Side-chain changes in a minibinder against an XRE family transcriptional regulator from Bacillota

The binder covered a largely helical surface of this Bacillota XRE family transcriptional regulator, where basic and polar side chains lay alongside nonpolar patches and adjoining loops. The starting design, an 84-residue minibinder, met this surface with its first and third helices. Nothing was tested at the bench, and all structures and effects on binding were model predictions.

Target sequence, possibly one domain of the protein: MRINMIKRRKELGLTQKDIAKKINKGRSTYASYEVGTISPSLKTSLLLKKILNSDDDIFLDTNVTQNDYKII

Starting design: GGKKGKKKKEELLDRVTDFISDIIYEAYDKVEESKDKKAAISYIKSAMRVLRKLGKRFDDPTVTKMVERAVNFLKQLADAVKKQ

Predicted structure:
Amino acid sequence: MRINMIKRRKELGLTQKDIAKKINKGRSTYASYEVGTISPSLKTSLLLKKILNSDDDIFLDTNVTQNDYKII
Amino acid sequence: GGKKGKKKKEELLDRVTDFISDIIYEAYDKVEESKDKKAAISYIKSAMRVLRKLGKRFDDPTVTKMVERAVNFLKQLADAVKKQ
Repeated sequence: MRINMIKRRKELGLTQKDIAKKINKGRSTYASYEVGTISPSLKTSLLLKKILNSDDDIFLDTNVTQNDYKII
Repeated sequence: GGKKGKKKKEELLDRVTDFISDIIYEAYDKVEESKDKKAAISYIKSAMRVLRKLGKRFDDPTVTKMVERAVNFLKQLADAVKKQ
């Protein structure tokens, strides 16, 4: 799960389809980036950082551990 | 079916995948901001119920994978809340 990617998209008021168009990918492909089932290429990653006005935090796979549910 | 059926399915997929991601984020945000553990756990359980119904009703590989990962994440989130 890439919670930071979802958060940034929602903050910008964008749909998954909106971003998929901007990166020239299928909507299901972008949706899969958000849930973390696939990883974007370097080229697509750079586009996503620009589109989401964000840094590398959007690519972190959000983790929940026994001790805490804080993002690692 | 035909091309008309395929376009309608794509529009439904757009809404469903957005909705799945929204459910995940809203559950995560609820846990972070909520001081009421019972309310947070109840929200998570309701979210998982909705996601499981979507996975069964919407026969699509992307939806199936998203639901599976979402439910697993929400289970872990609920377990973490219970241990606090």

Each mutant was made from and compared with the best design so far, called the template. All changes were in the binder.

Mutant 1. L13Q and Y25F in the first helix were combined with F73Q in the third. Leu13 had rested against target Arg27, Tyr25 against target Ile6, Lys7 and Lys10, and Phe73 against target Met1, Ile3 and Val64. The calculation disfavored the mutant, and the template was kept. No reliable binding geometry emerged. Placing polar glutamine against a nonpolar patch may have been costly, but the three effects could not be separated.

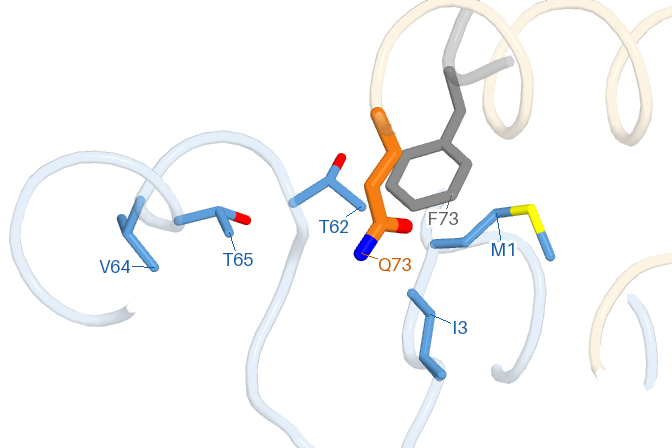
F73Q near target Met1, Ile3 and Val64, with the old side chain in gray, the new one in orange and target residues in blue. Dashes in these pictures mark polar contacts in a single prediction; the text counts only contacts that most of the models share.

Mutant 2. L13V, T17S and Y25F all lay in the first helix. Leu13 and Tyr25 had the contacts just described, while Thr17 had hydrogen-bonded to target Gln16 and touched target Arg27 and Ala31. Computed binding went down, and the changes were dropped. The binder could not be placed with confidence. Each change trimmed a contacting side chain, which perhaps loosened the fit, though none could be singled out.

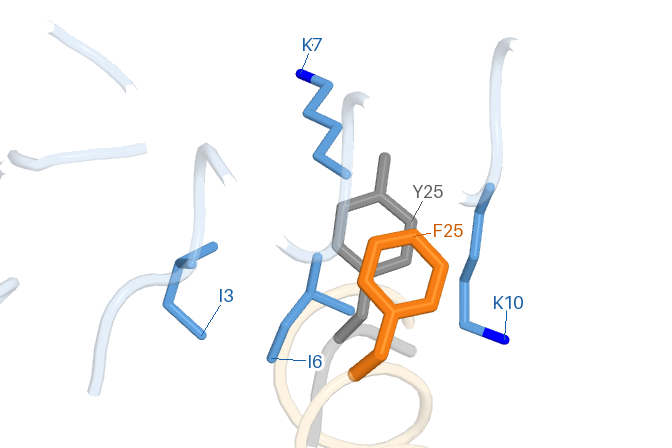
Y25F beside target Ile3, Ile6, Lys7 and Lys10.

Mutant 3. T17S alone removed a methyl group from the threonine that met target Gln16, Arg27 and Ala31. It was strongly disfavored by the calculation and was discarded. The model gave no dependable complex. Since serine retains the hydroxyl, the methyl probably mattered, either by filling space or by orienting that hydroxyl.

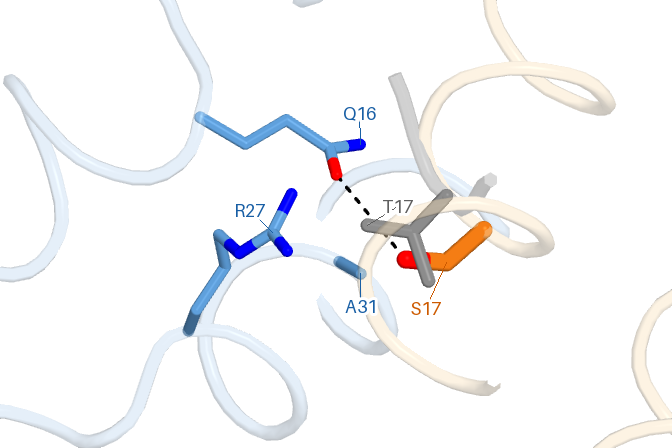
T17S among target Gln16, Arg27 and Ala31.

Mutant 4. L13M replaced the branched leucine lying against target Arg27 with a flexible, unbranched side chain. Computed binding was essentially unchanged, and the template stood. Met13 only grazed the arginine, suggesting that close contact here contributed little.

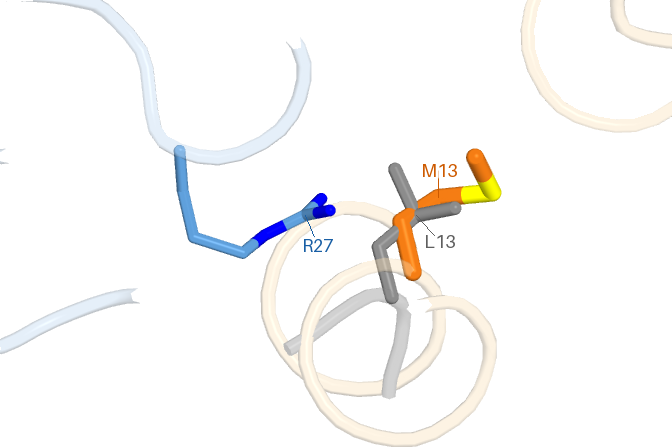
L13M next to target Arg27.

Mutant 5. L13I was joined by M66S and A80T in the third helix. Leu13 had contacted target Arg27, Met66 had covered target Ala31 and Val35, and Ala80 had just reached target Val64. Computed binding fell sharply, so none was retained. The binder's placement was uncertain. Lost nonpolar cover at position 66 was one possible cause, and the introduction of two β-branched residues, which suit helices less well, was another.

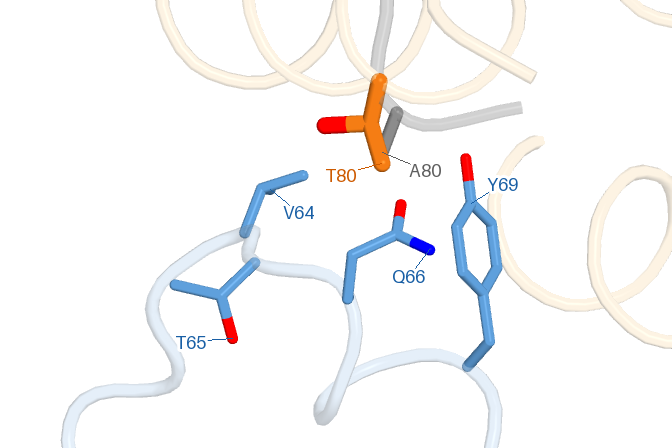
A80T near target Val64, Thr65, Gln66 and Tyr69.

Mutant 6. Y28F removed the hydroxyl from a first-helix tyrosine that leaned on target Ile3 and Thr62. The change was disfavored by the calculation and set aside. No trustworthy arrangement was obtained, and the tyrosine's contacts, which included no hydrogen bond, did not explain the loss.

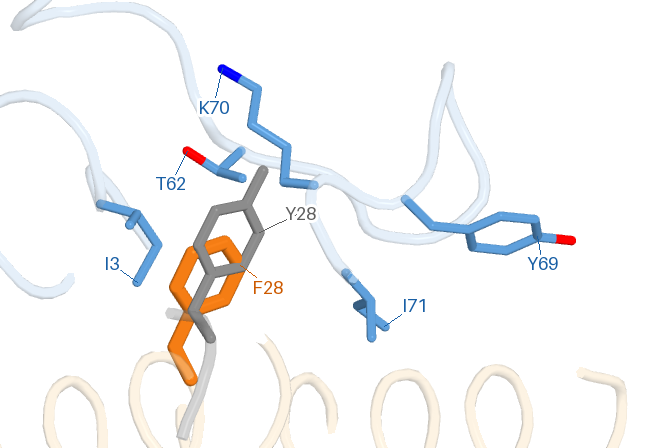
Y28F with target Ile3, Thr62 and Tyr69 among the surrounding residues.

Mutant 7. Q76D put a shorter, acidic side chain in place of a third-helix glutamine that touched target Val64. Computed binding went up, and this mutant became the template. Asp76 lay against target Thr65 instead. A carboxylate may have suited this polar neighbor, although no hydrogen bond or salt bridge appeared to account for the gain.

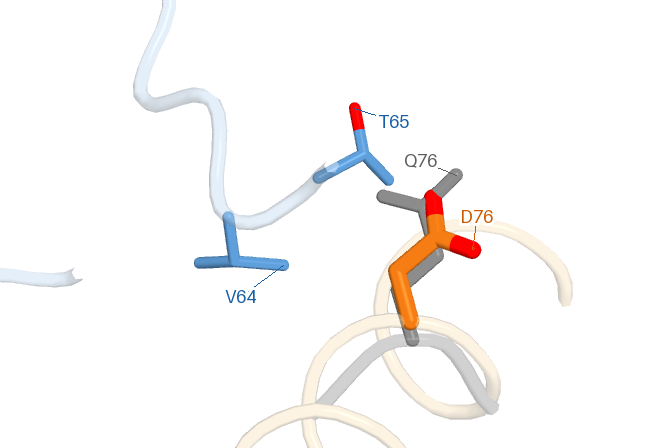
Q76D beside target Val64 and Thr65.

Mutant 8. D18N neutralized a first-helix aspartate that formed a salt bridge with target Arg9 and hydrogen bonds with target Gln16, including its backbone. The calculation disfavored it heavily, and Asp18 stayed. The complex could not be modelled reliably. Asparagine is nearly the same size but cannot form a salt bridge, so the charge was probably important.

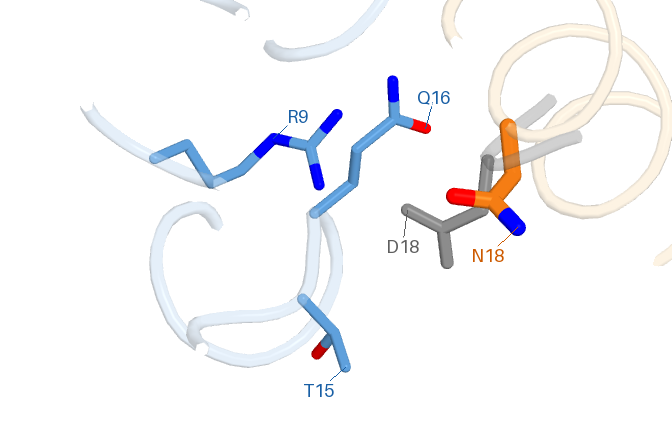
D18N facing target Arg9, Thr15 and Gln16.

Mutant 9. M66N introduced a polar amide where methionine had covered target Ala31 and Val35. Computed binding decreased, leaving the template in place. Asn66 hydrogen-bonded to target Ser32 and Thr37 and still touched Val35, while binder Arg69 gained contacts nearby. In the first helix, however, Asp14 and Asp18 lost their salt bridges to target Lys17 and Arg9, and Thr17 lost a hydrogen bond to target Gln16. The binder seemed to have shifted, gaining local bonds at the expense of more valuable ones.

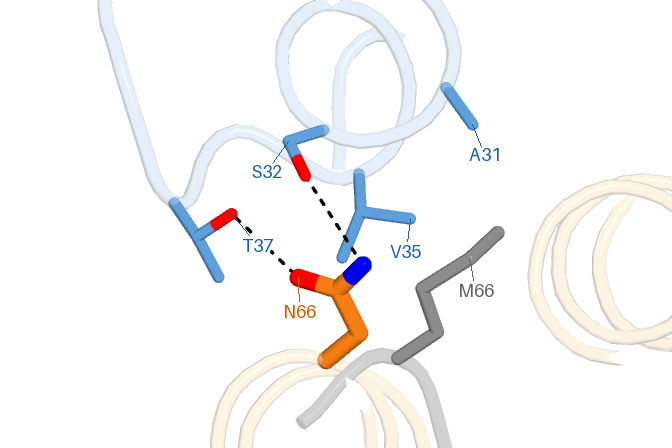
M66N amid target Ala31, Ser32, Val35 and Thr37.

Mutant 10. A39R added a long, basic side chain in the second helix, where alanine had made no persistent contact with the target. The calculation favored this mutant, which became the template. Arg39 also stayed clear of the target, but binder Glu10 gained a salt bridge with target Arg27. Any benefit was presumably indirect, and the contacts did not show how it arose.

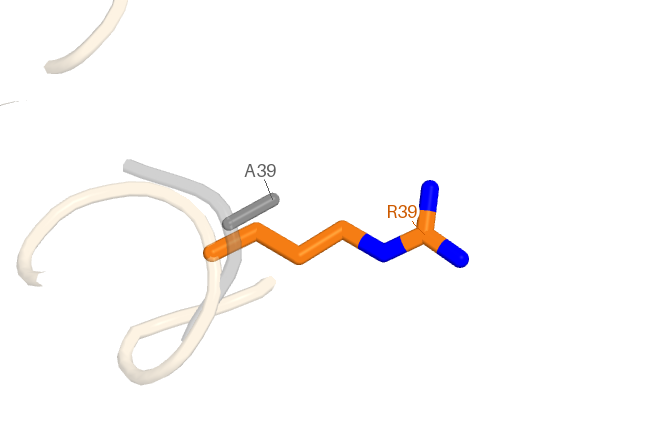
A39R, with no target residue close enough to be drawn.

Mutant 11. T17S was made in the template carrying Asp76 and Arg39, where Thr17 hydrogen-bonded to target Gln16 and touched target Arg27. Computed binding dropped steeply, and threonine was kept. Ser17 merely brushed target Gln16 and Ala31, and the salt bridges from binder Glu10 and Glu26 to target Arg27 and Lys10 disappeared. Threonine thus appeared to help seat the whole helix.

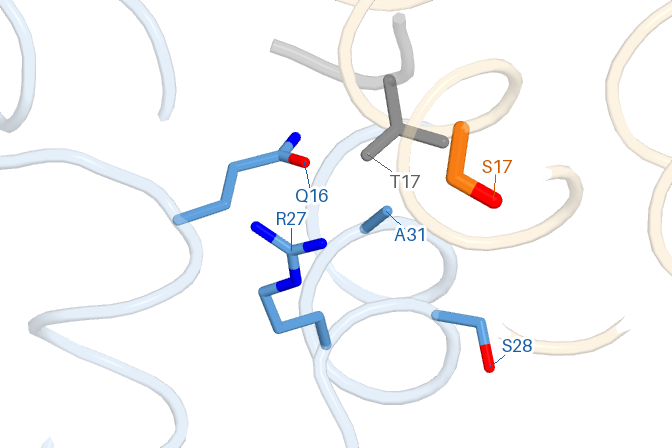
T17S near target Gln16, Arg27, Ser28 and Ala31.

Mutant 12. A40K replaced another second-helix alanine that had no lasting contact with the target. The calculation was about neutral, and the change was not adopted. Lys40 likewise found no partner on the target, consistent with a position outside the interface.

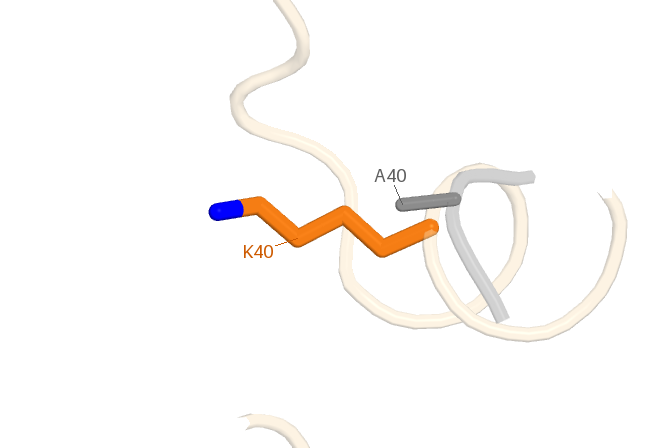
A40K, with no target residue within drawing range.

Mutant 13. D29E and E32L in the first helix were combined with K83A in the third. Of the old residues, only Glu32 had approached the target, lightly touching its Ile71. Computed binding rose, and all three changes entered the template. Leu32 settled against target Ile72, whereas Glu29 and Ala83 made no regular contact. Binder Asp14 and Phe73 lost packing against target Arg27 and Thr62, respectively. The new nonpolar pairing may have helped, as may the greater helix propensity of glutamate over aspartate, but no change was tested alone.

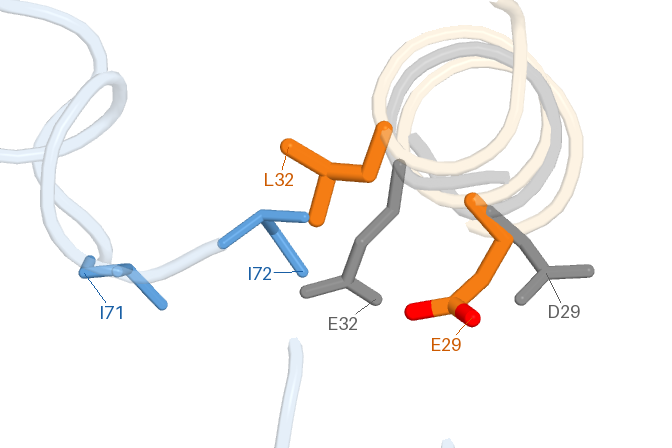
E32L and D29E, shown with target Ile71 and Ile72.

Mutant 14. M66L exchanged the methionine over target Ala31 and Val35 for a branched residue of similar size. It was markedly disfavored by the calculation and was not carried forward. Leu66 kept both contacts and added target Ser32, and binder Arg69 gained contact with target Val35. Yet binder Asp18 lost contact with target Thr15, and binder Glu26 lost its salt bridge to target Lys10. As with asparagine, the first helix was disturbed, suggesting that methionine's length and flexibility mattered beyond its nonpolar character.

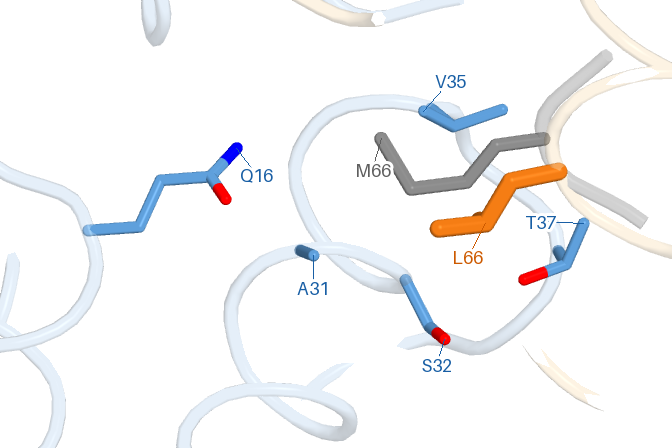
M66L near target Ala31, Ser32, Val35 and Thr37.

Mutant 15. Q84F placed an aromatic ring at the binder's C terminus, where glutamine had rested on target Tyr69. Computed binding went down substantially, and Gln84 remained. Phe84 touched both target Tyr69 and Lys70, and binder Asp14 regained packing against target Arg27, but the salt bridge between binder Glu26 and target Lys10 was lost. The ring may have pulled the binder out of position, though the contacts explained the size of the loss poorly.

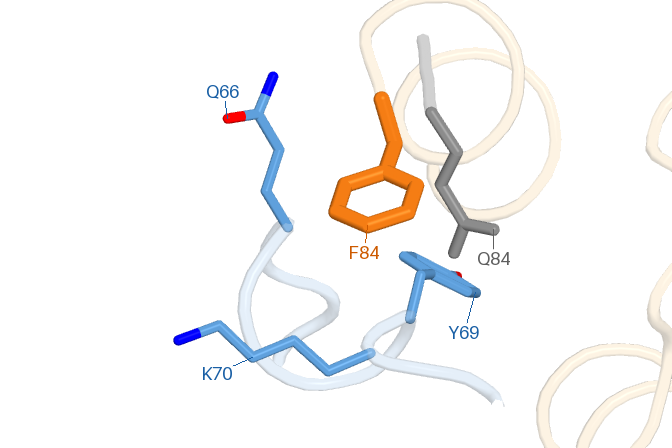
Q84F alongside target Gln66, Tyr69 and Lys70.

Mutant 16. T17S was made in the template from mutant 13, where Thr17 bonded to target Gln16 and touched target Arg27 and Ala31. The calculation disfavored it, and the template was retained. Ser17 kept one hydrogen bond to Gln16 and contact with Arg27, but lost the backbone hydrogen bond and contact with Ala31. Binder Ala80 gained contact with target Ile72, while binder Asp18 lost a backbone hydrogen bond to target Gln16 and binder Glu26 lost its bridge to target Lys10. The methyl again seemed to steady neighboring interactions.

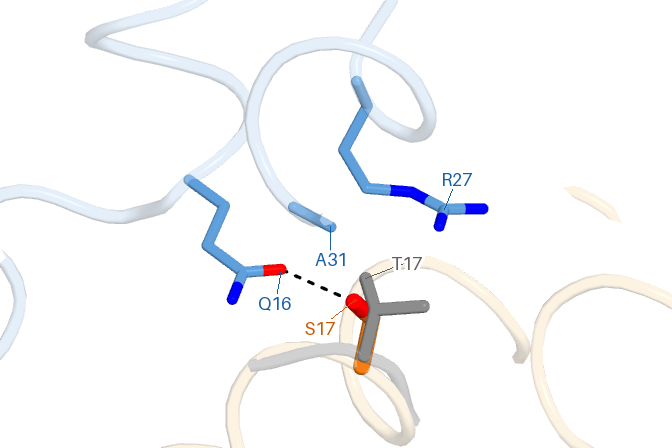
T17S against target Gln16, Arg27 and Ala31.

The best design overall was mutant 13, carrying D29E, E32L, A39R, Q76D and K83A. Its computed binding was far above that of the starting design, and its interface was predicted with confidence.

Final design: GGKKGKKKKEELLDRVTDFISDIIYEAYEKVLESKDKKRAISYIKSAMRVLRKLGKRFDDPTVTKMVERAVNFLKDLADAVKAQ

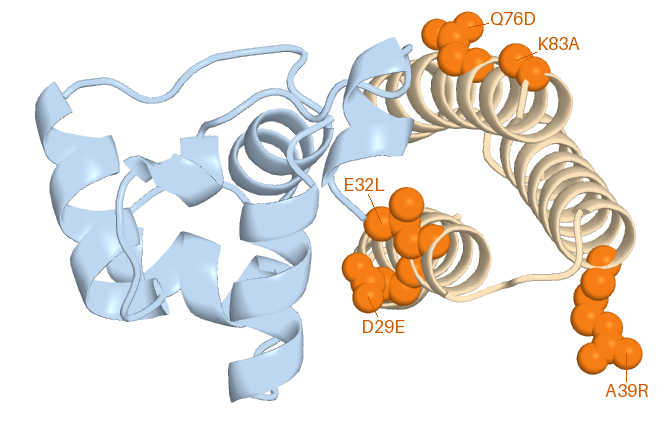
The final complex, with the target in pale blue, the binder in pale orange and side chains that differ from the start as orange spheres.

Taken together, the predictions favored an acidic first helix, with binder Glu10, Asp14, Asp18, Asp22 and Glu26 meeting target Arg9, Lys10, Lys17 and Arg27. Within this stretch, binder Thr17, Asp18 and Ser21 hydrogen-bonded to target Gln16. Single changes supported a threonine at position 17 and a negative charge at position 18, while position 13 tolerated methionine.

Nonpolar and aromatic side chains supplied much of the remaining modelled interface. Binder Ile24, Tyr25, Tyr28, Phe73 and Leu77 covered target Met1, Ile3, Ile6 and Val64, binder Met66 lay over target Ala31 and Val35, and binder Leu32 reached target Ile72. Of these, only Tyr28 and Met66 were varied alone. Asp76 and Arg39 were also favored, although neither held a regular contact in the final complex.

The predictions argued against serine at binder position 17, asparagine at 18, phenylalanine at 28 or 84, and asparagine or leucine at 66. More generally, they disfavored extra local contacts that came at the cost of the first helix's salt bridges and hydrogen bonds.